# Side-chain replacements in a minibinder against a Clostridium DUF1810 protein

## The starting design and its pose

The starting design was a 63-residue helical minibinder directed at a DUF1810 domain-containing protein from an unclassified Clostridium. All structures and binding outcomes described here came from computation, not from experiment.

Target sequence: MKKSLDRFLIAQQNYYHDAYEELKVGKKRSHWMWFIFPQIRGLGYSNMAIYYAIESREEAENYITDPTLGHNLIEISTVLLEIKDNDAKKVMGEPDDRKLQSCMTLFDTVAPEIDVFEKVLKKFFGGERDNRTLEILQSCDHRNE

Starting binder sequence: MTLYEKAAEWMNGNPVDVAGQLIDTVDDLYVRGKISEKEFKRRDKAADKEYFEALAEEKRENQ

Binder helix 2 ran across the site, with D17 against target S30 and H31, I23 and D24 against target W34, and D27, Y30 and V31 along the target's G44–S46 loop. Its D24 and D28 formed salt bridges with target K99 and R98, respectively. From helix 1, W10 and M11 rested on target G93 and S30, while helix 3 placed F40 on target Y45, D44 on S46, and Y51 on W34 and M48.

Each mutant was made from, and compared with, the best design up to that point, termed the parent sequence. Replacements always refer to the binder.

## Helices 2 and 3 near target N47, H31 and W34

The D48E mutant was predicted to bind the target more strongly than the parent sequence. On helix 3, D48 had only grazed target N47, whereas E48 packed against it and formed a hydrogen bond with it. The extra methylene probably brought the carboxylate within reach. Binder D27 also gained a hydrogen bond to the backbone of target S46. D48E was carried forward.

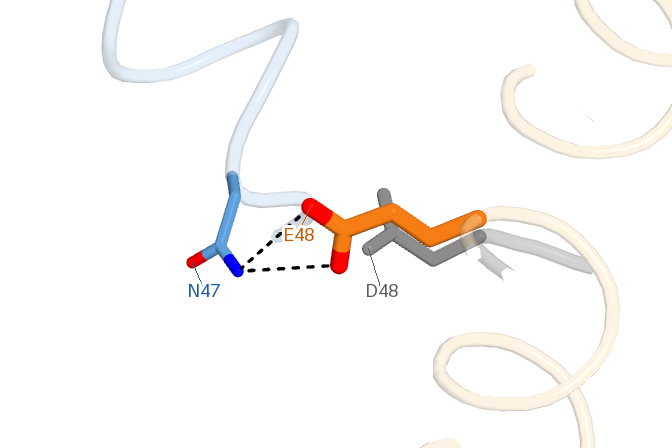
D48E beside target N47, with the old side chain in gray, the new one in orange and target residues in blue. Here and below, any dashes link polar atoms that lie close in one sampled model; the text goes by what most predictions agree on, which may be fewer bonds.

D17N was examined next, and predicted binding was essentially unaffected. Like the aspartate, N17 on helix 2 lay against target S30 and H31 and hydrogen-bonded to the H31 backbone, although binder Y51 lost contact with target M48. Shape and hydrogen bonding apparently mattered more here than charge. D17 was retained.

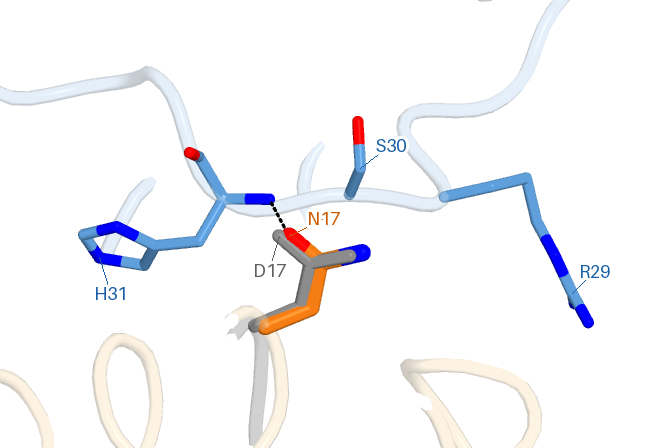
D17N with target R29, S30 and H31.

I23D amounted to a loss in predicted binding. The helix 2 isoleucine had packed on target W34; the aspartate still touched that ring and added a hydrogen bond to target S46, while binder Y51 lost contact with target M48. The new bond probably did not repay the cost of placing a charge against an aromatic surface. I23 was retained.

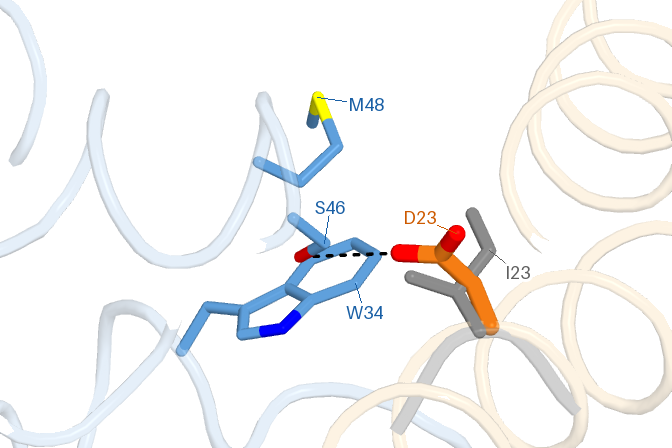
I23D with target W34, S46 and M48.

## Around target Y15, H31 and E94

The W10R mutant appeared, in the models, to bind more strongly than the parent sequence. On helix 1, W10 had contacted target K27, M92 and G93 and hydrogen-bonded to the K28 backbone. R10 kept the G93 contact and bonded to the backbone of target E94, while binder Q21 lost its own bond to that backbone and D24 stopped packing on target K99. A flexible hydrogen-bond donor may have suited this loop better than a bulky ring. W10R was carried forward.

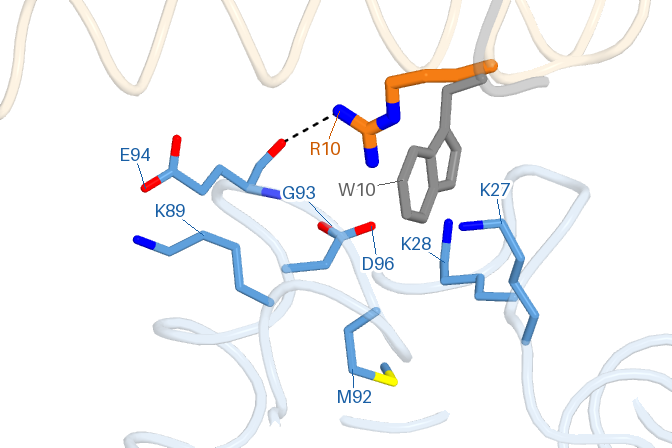
W10R with target K27, K28, K89, M92, G93, E94 and D96.

V18T and E58R were examined together, and they enhanced predicted binding. Position 18 on helix 2 had no persistent target contact as either valine or threonine. On helix 3, E58 had scarcely reached target Y15, whereas the longer R58 hydrogen-bonded to it. That bond was a plausible source of the gain, but neither replacement was tested alone. Both were carried forward.

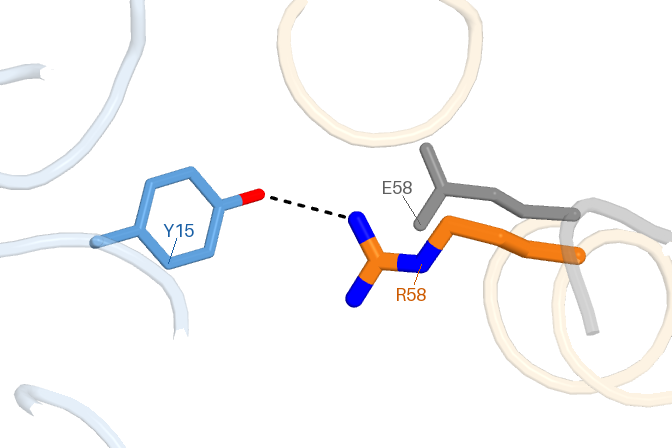
E58R beside target Y15.

D17R represented a large loss in predicted binding. In this parent sequence, D17 hydrogen-bonded to target Y15 as well as to the H31 backbone, and packed on S30 and H31. Arginine instead contacted target R29 and S30 and bonded to the R29 backbone. Binder M11 lost its packing on R29 and S30, and R10 its bond to target E94. The long, cationic side chain seemed to disturb the surrounding fit, and it was not kept.

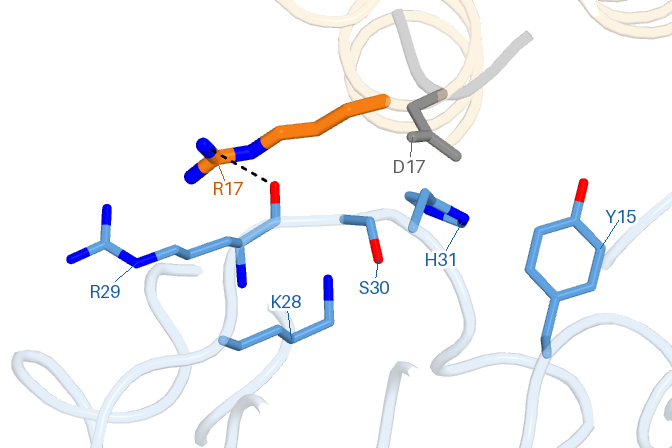
D17R with target Y15, K28, R29, S30 and H31.

The Q21V mutant was predicted to bind about as strongly as the parent sequence. Q21 on helix 2 had only brushed target K28, H31 and E94–D96. Valine packed on H31, but binder M11 lost its contact with that residue, so the changes may have offset each other. Q21 was retained.

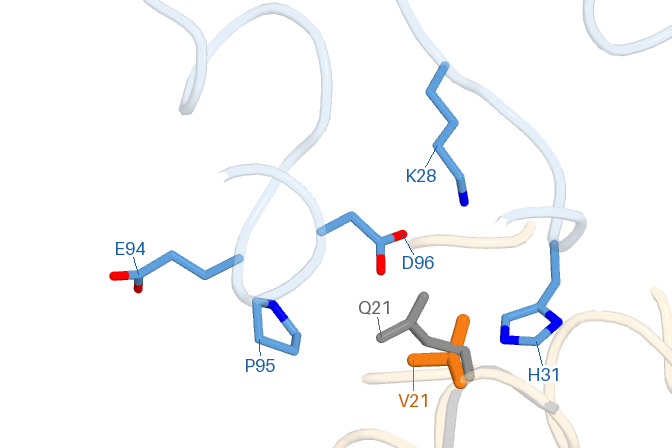
Q21V with target K28, H31, E94, P95 and D96.

Q21K and Y51V were examined in combination, and predicted binding was greatly diminished. The complex could not be placed with confidence, so no new contacts could be assigned. Valine removed the helix 3 ring that had covered target W34 and M48, and lysine added a positive charge at a previously marginal position near target K28 and H31. Either or both could have been responsible, and neither was kept.

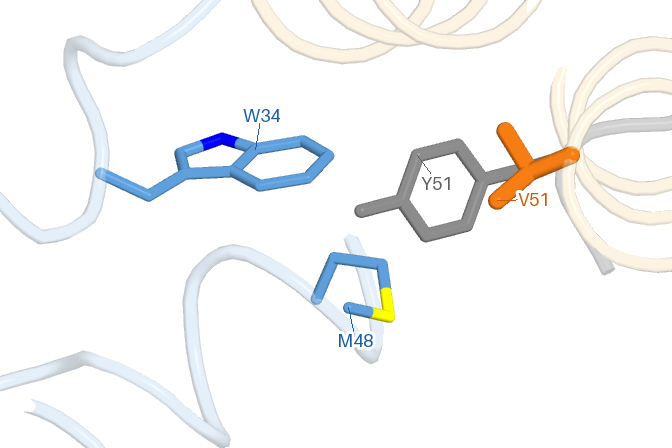
Y51V with target W34 and M48, the mutant laid onto the pose of the parent sequence.

M11F made little difference to predicted binding. The helix 1 methionine had lain along target R29, S30 and H31. Phenylalanine kept R29 and S30 but not H31, and binder Q21 regained its hydrogen bond to the backbone of target E94. This loop surface seemed to accept either hydrophobic side chain. M11 was retained.

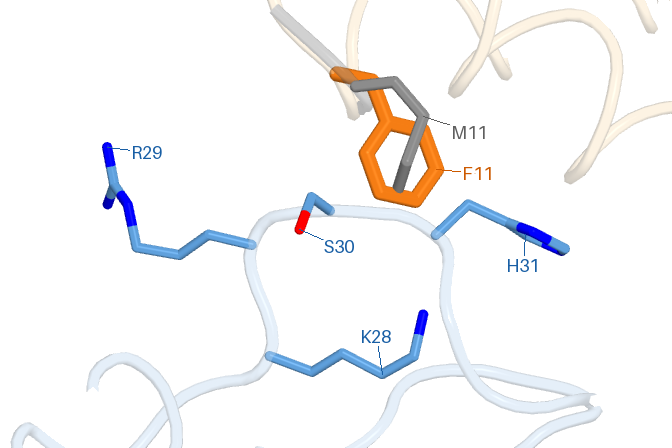
M11F with target K28, R29, S30 and H31.

## From the target's Y45 loop to R98 and K99

The D44V mutant seemed, by computation, to bind about as strongly as the parent sequence. Both residues packed from helix 3 onto target S46, suggesting that the carboxylate was dispensable. New contacts elsewhere, binder Q21 on target H31 and a hydrogen bond from binder E48 to the target N47 backbone, brought no clear benefit. D44 was retained.

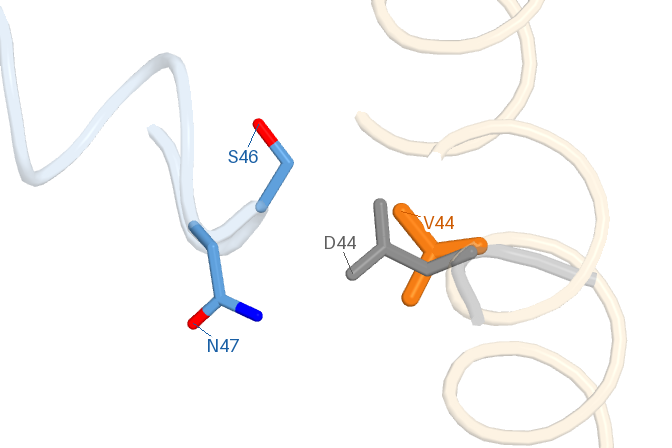
D44V with target S46 and N47.

When D24L was examined, predicted binding fell sharply. In the middle of helix 2, D24 had hydrogen-bonded to target H31 and W34 and formed a salt bridge with K99, despite the nearby negative charge of target D96. Leucine packed on H31, W34 and K99 but could make none of those polar interactions, and the bond from the binder G20 backbone to H31 also disappeared. Hydrophobic contact was apparently a poor substitute for this network. D24 was retained.

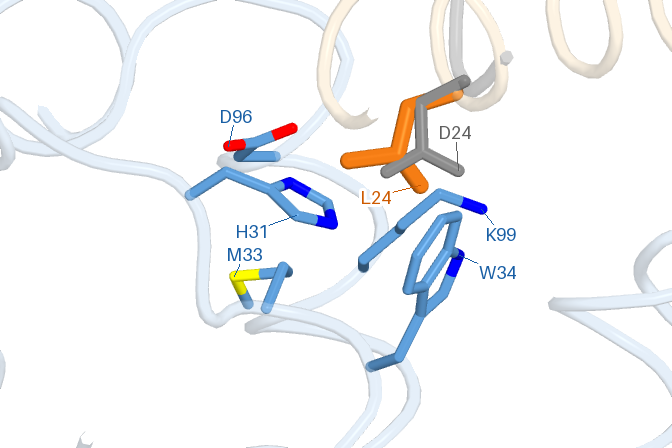
D24L with target H31, M33, W34, D96 and K99.

F40V counted as a loss for predicted binding. Valine on helix 3 still touched target Y45, as phenylalanine had, but binder V31 lost its contact with Y45. Binder D27 stopped packing on target G44, although it gained a hydrogen bond to S46. The larger ring probably supported the cluster of side chains around Y45. F40 was retained.

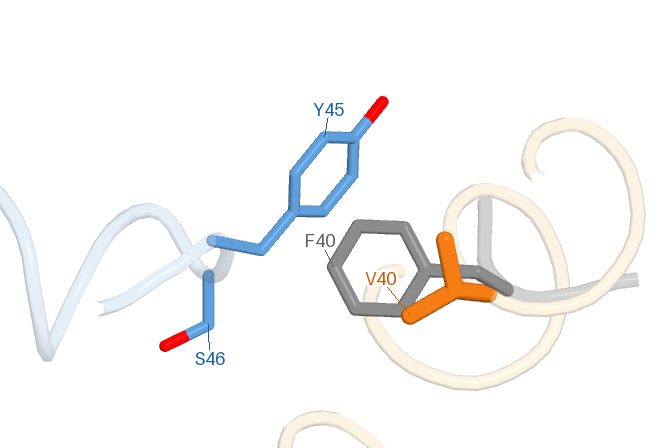
F40V with target Y45 and S46.

The R32K mutant was expected to bind about as strongly as the parent sequence. Both side chains placed a positive charge from helix 2 close to target R98, so any repulsion presumably persisted. R32 was retained.

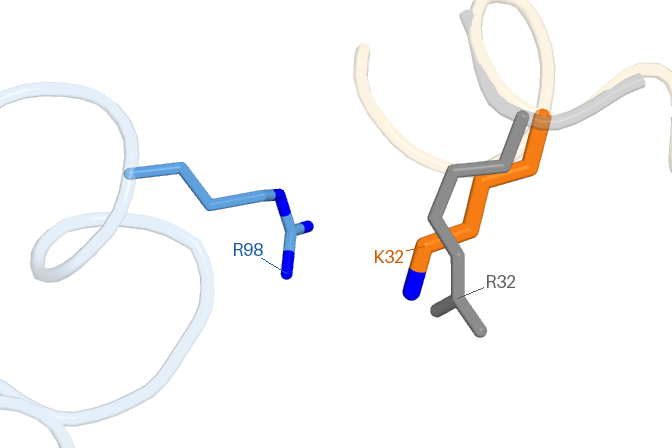
R32K beside target R98.

## Along the target's H31 and Y45 loops

D17E was then examined, and it diminished predicted binding. Glutamate preserved the charge and the packing on target S30 and H31, but lost the hydrogen bonds to target Y15 and the H31 backbone. The extra methylene probably carried the carboxylate out of position, consistent with the earlier tolerance of the similarly sized asparagine. D17 was retained.

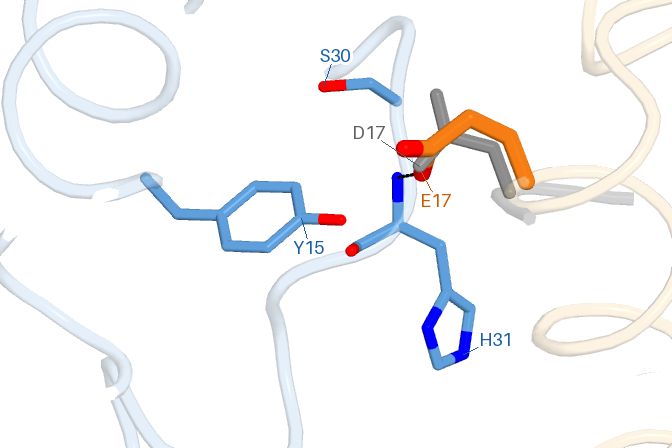
D17E with target Y15, S30 and H31.

D44P proved a large loss for predicted binding. Unlike aspartate, proline made no lasting contact with target S46. Binder M11 and D17 lost their packing on target H31, while binder L55 reached target Y15, and E48 and Y51 bonded to the backbones of target N47 and H31, respectively. Since valine had been tolerated, these scattered changes suggested that proline, which lacks a backbone NH, distorted helix 3 and shifted the pose. It was not kept.

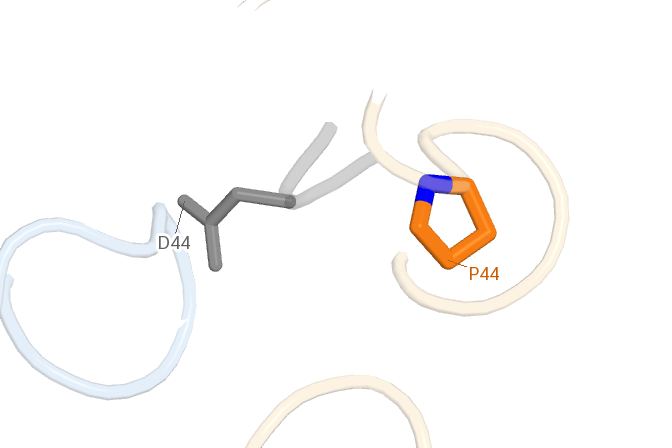
D44P, with the parent binder laid onto the new pose and no target residue near enough to be drawn.

The mutant carrying G20L and D44S was predicted to bind far less strongly than the parent sequence. The G20 backbone on helix 2 had hydrogen-bonded to target H31, whereas leucine packed on H31 and W34. Binder Q21 gained contact with H31, but D17 lost it, D24 lost its bond to W34, and Y51 left that ring. Serine at position 44 only skimmed target S46, on which aspartate had packed. Crowding by leucine was a plausible cause, although the replacements were not separated. Neither was kept.

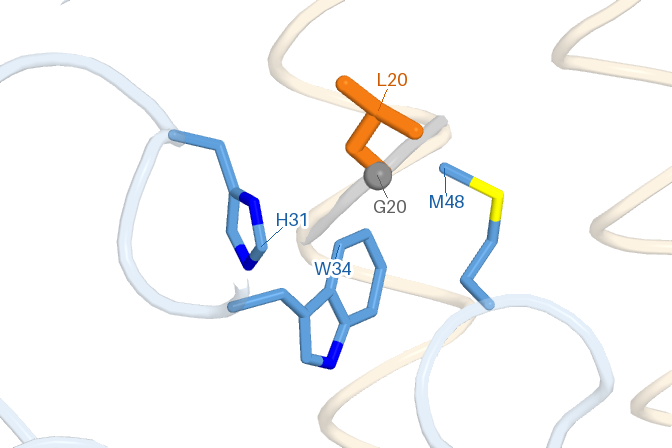
G20L with target H31, W34 and M48.

On examination, Y30R left predicted binding essentially unaffected. Arginine packed from helix 2 onto target Y45 as tyrosine had, perhaps because its aliphatic stem and flat guanidinium group can also lie against a ring. Y30 was retained.

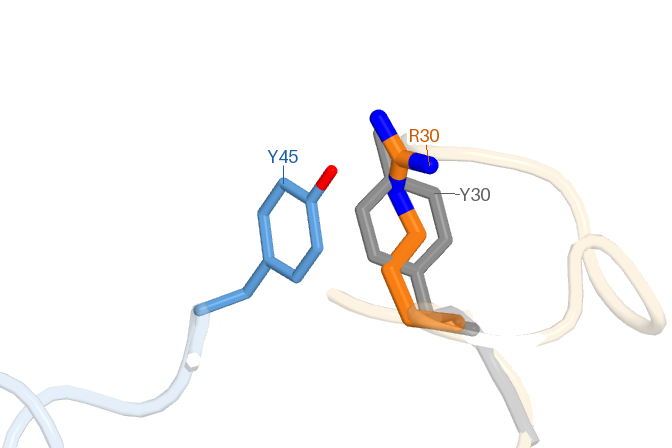
Y30R beside target Y45.

D17I with Y30F amounted to a large loss in predicted binding. F30 preserved the packing on target Y45, but I17 touched only target S30, giving up the hydrogen bonds to Y15 and H31. Binder R10 and R58 lost their bonds to target E94 and Y15, respectively, and M11 left H31. The other mutants at these positions pointed toward D17I as the cause, without isolating it. Neither replacement was kept.

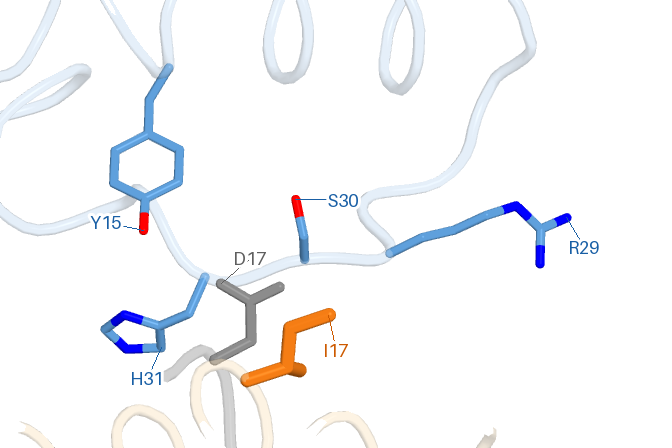
D17I with target Y15, R29, S30 and H31.

## The resulting design and the preferences of the site

The best design carried W10R, V18T, D48E and E58R. It was predicted to bind far more strongly than the starting design, with a confidently modelled interface in which R10 also hydrogen-bonded to the target M92 backbone and binder F52 packed on target M48.

Final binder sequence: MTLYEKAAERMNGNPVDTAGQLIDTVDDLYVRGKISEKEFKRRDKAAEKEYFEALAERKRENQ

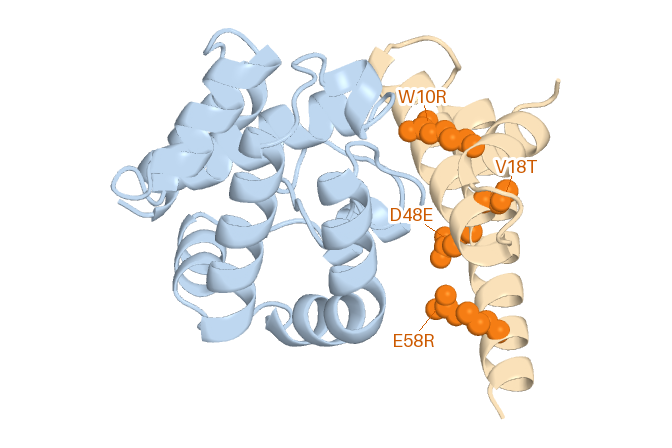
The final complex, with the target in pale blue, the binder in pale orange and the side chains that differ from the start as orange spheres.

The predictions favored a precise polar center on binder helix 2: a short hydrogen-bonding residue at position 17 against target S30 and H31, and aspartate at 24 linking target H31, W34 and K99. Around it, they favored hydrophobic I23 on target W34 and aromatic F40 on target Y45. Keeping G20 small and Y51 large also appeared prudent, although both were changed only in double mutants. Binder D27 on the target's G44–S46 loop and D28 paired with target R98 were part of the modelled interface but were never varied.

Toward the edges, the predictions favored long polar side chains: R10 for the backbone around target E94, E48 for target N47 and, on the evidence of a double mutant, R58 for target Y15. Binder positions 11, 21, 30, 32 and 44 each tolerated a replacement without predicted gain. The changes to avoid, according to the models, were a longer or nonpolar side chain at 17, an acidic one at 23, a hydrophobic one at 24, a small one at 40, and proline at 44 within helix 3.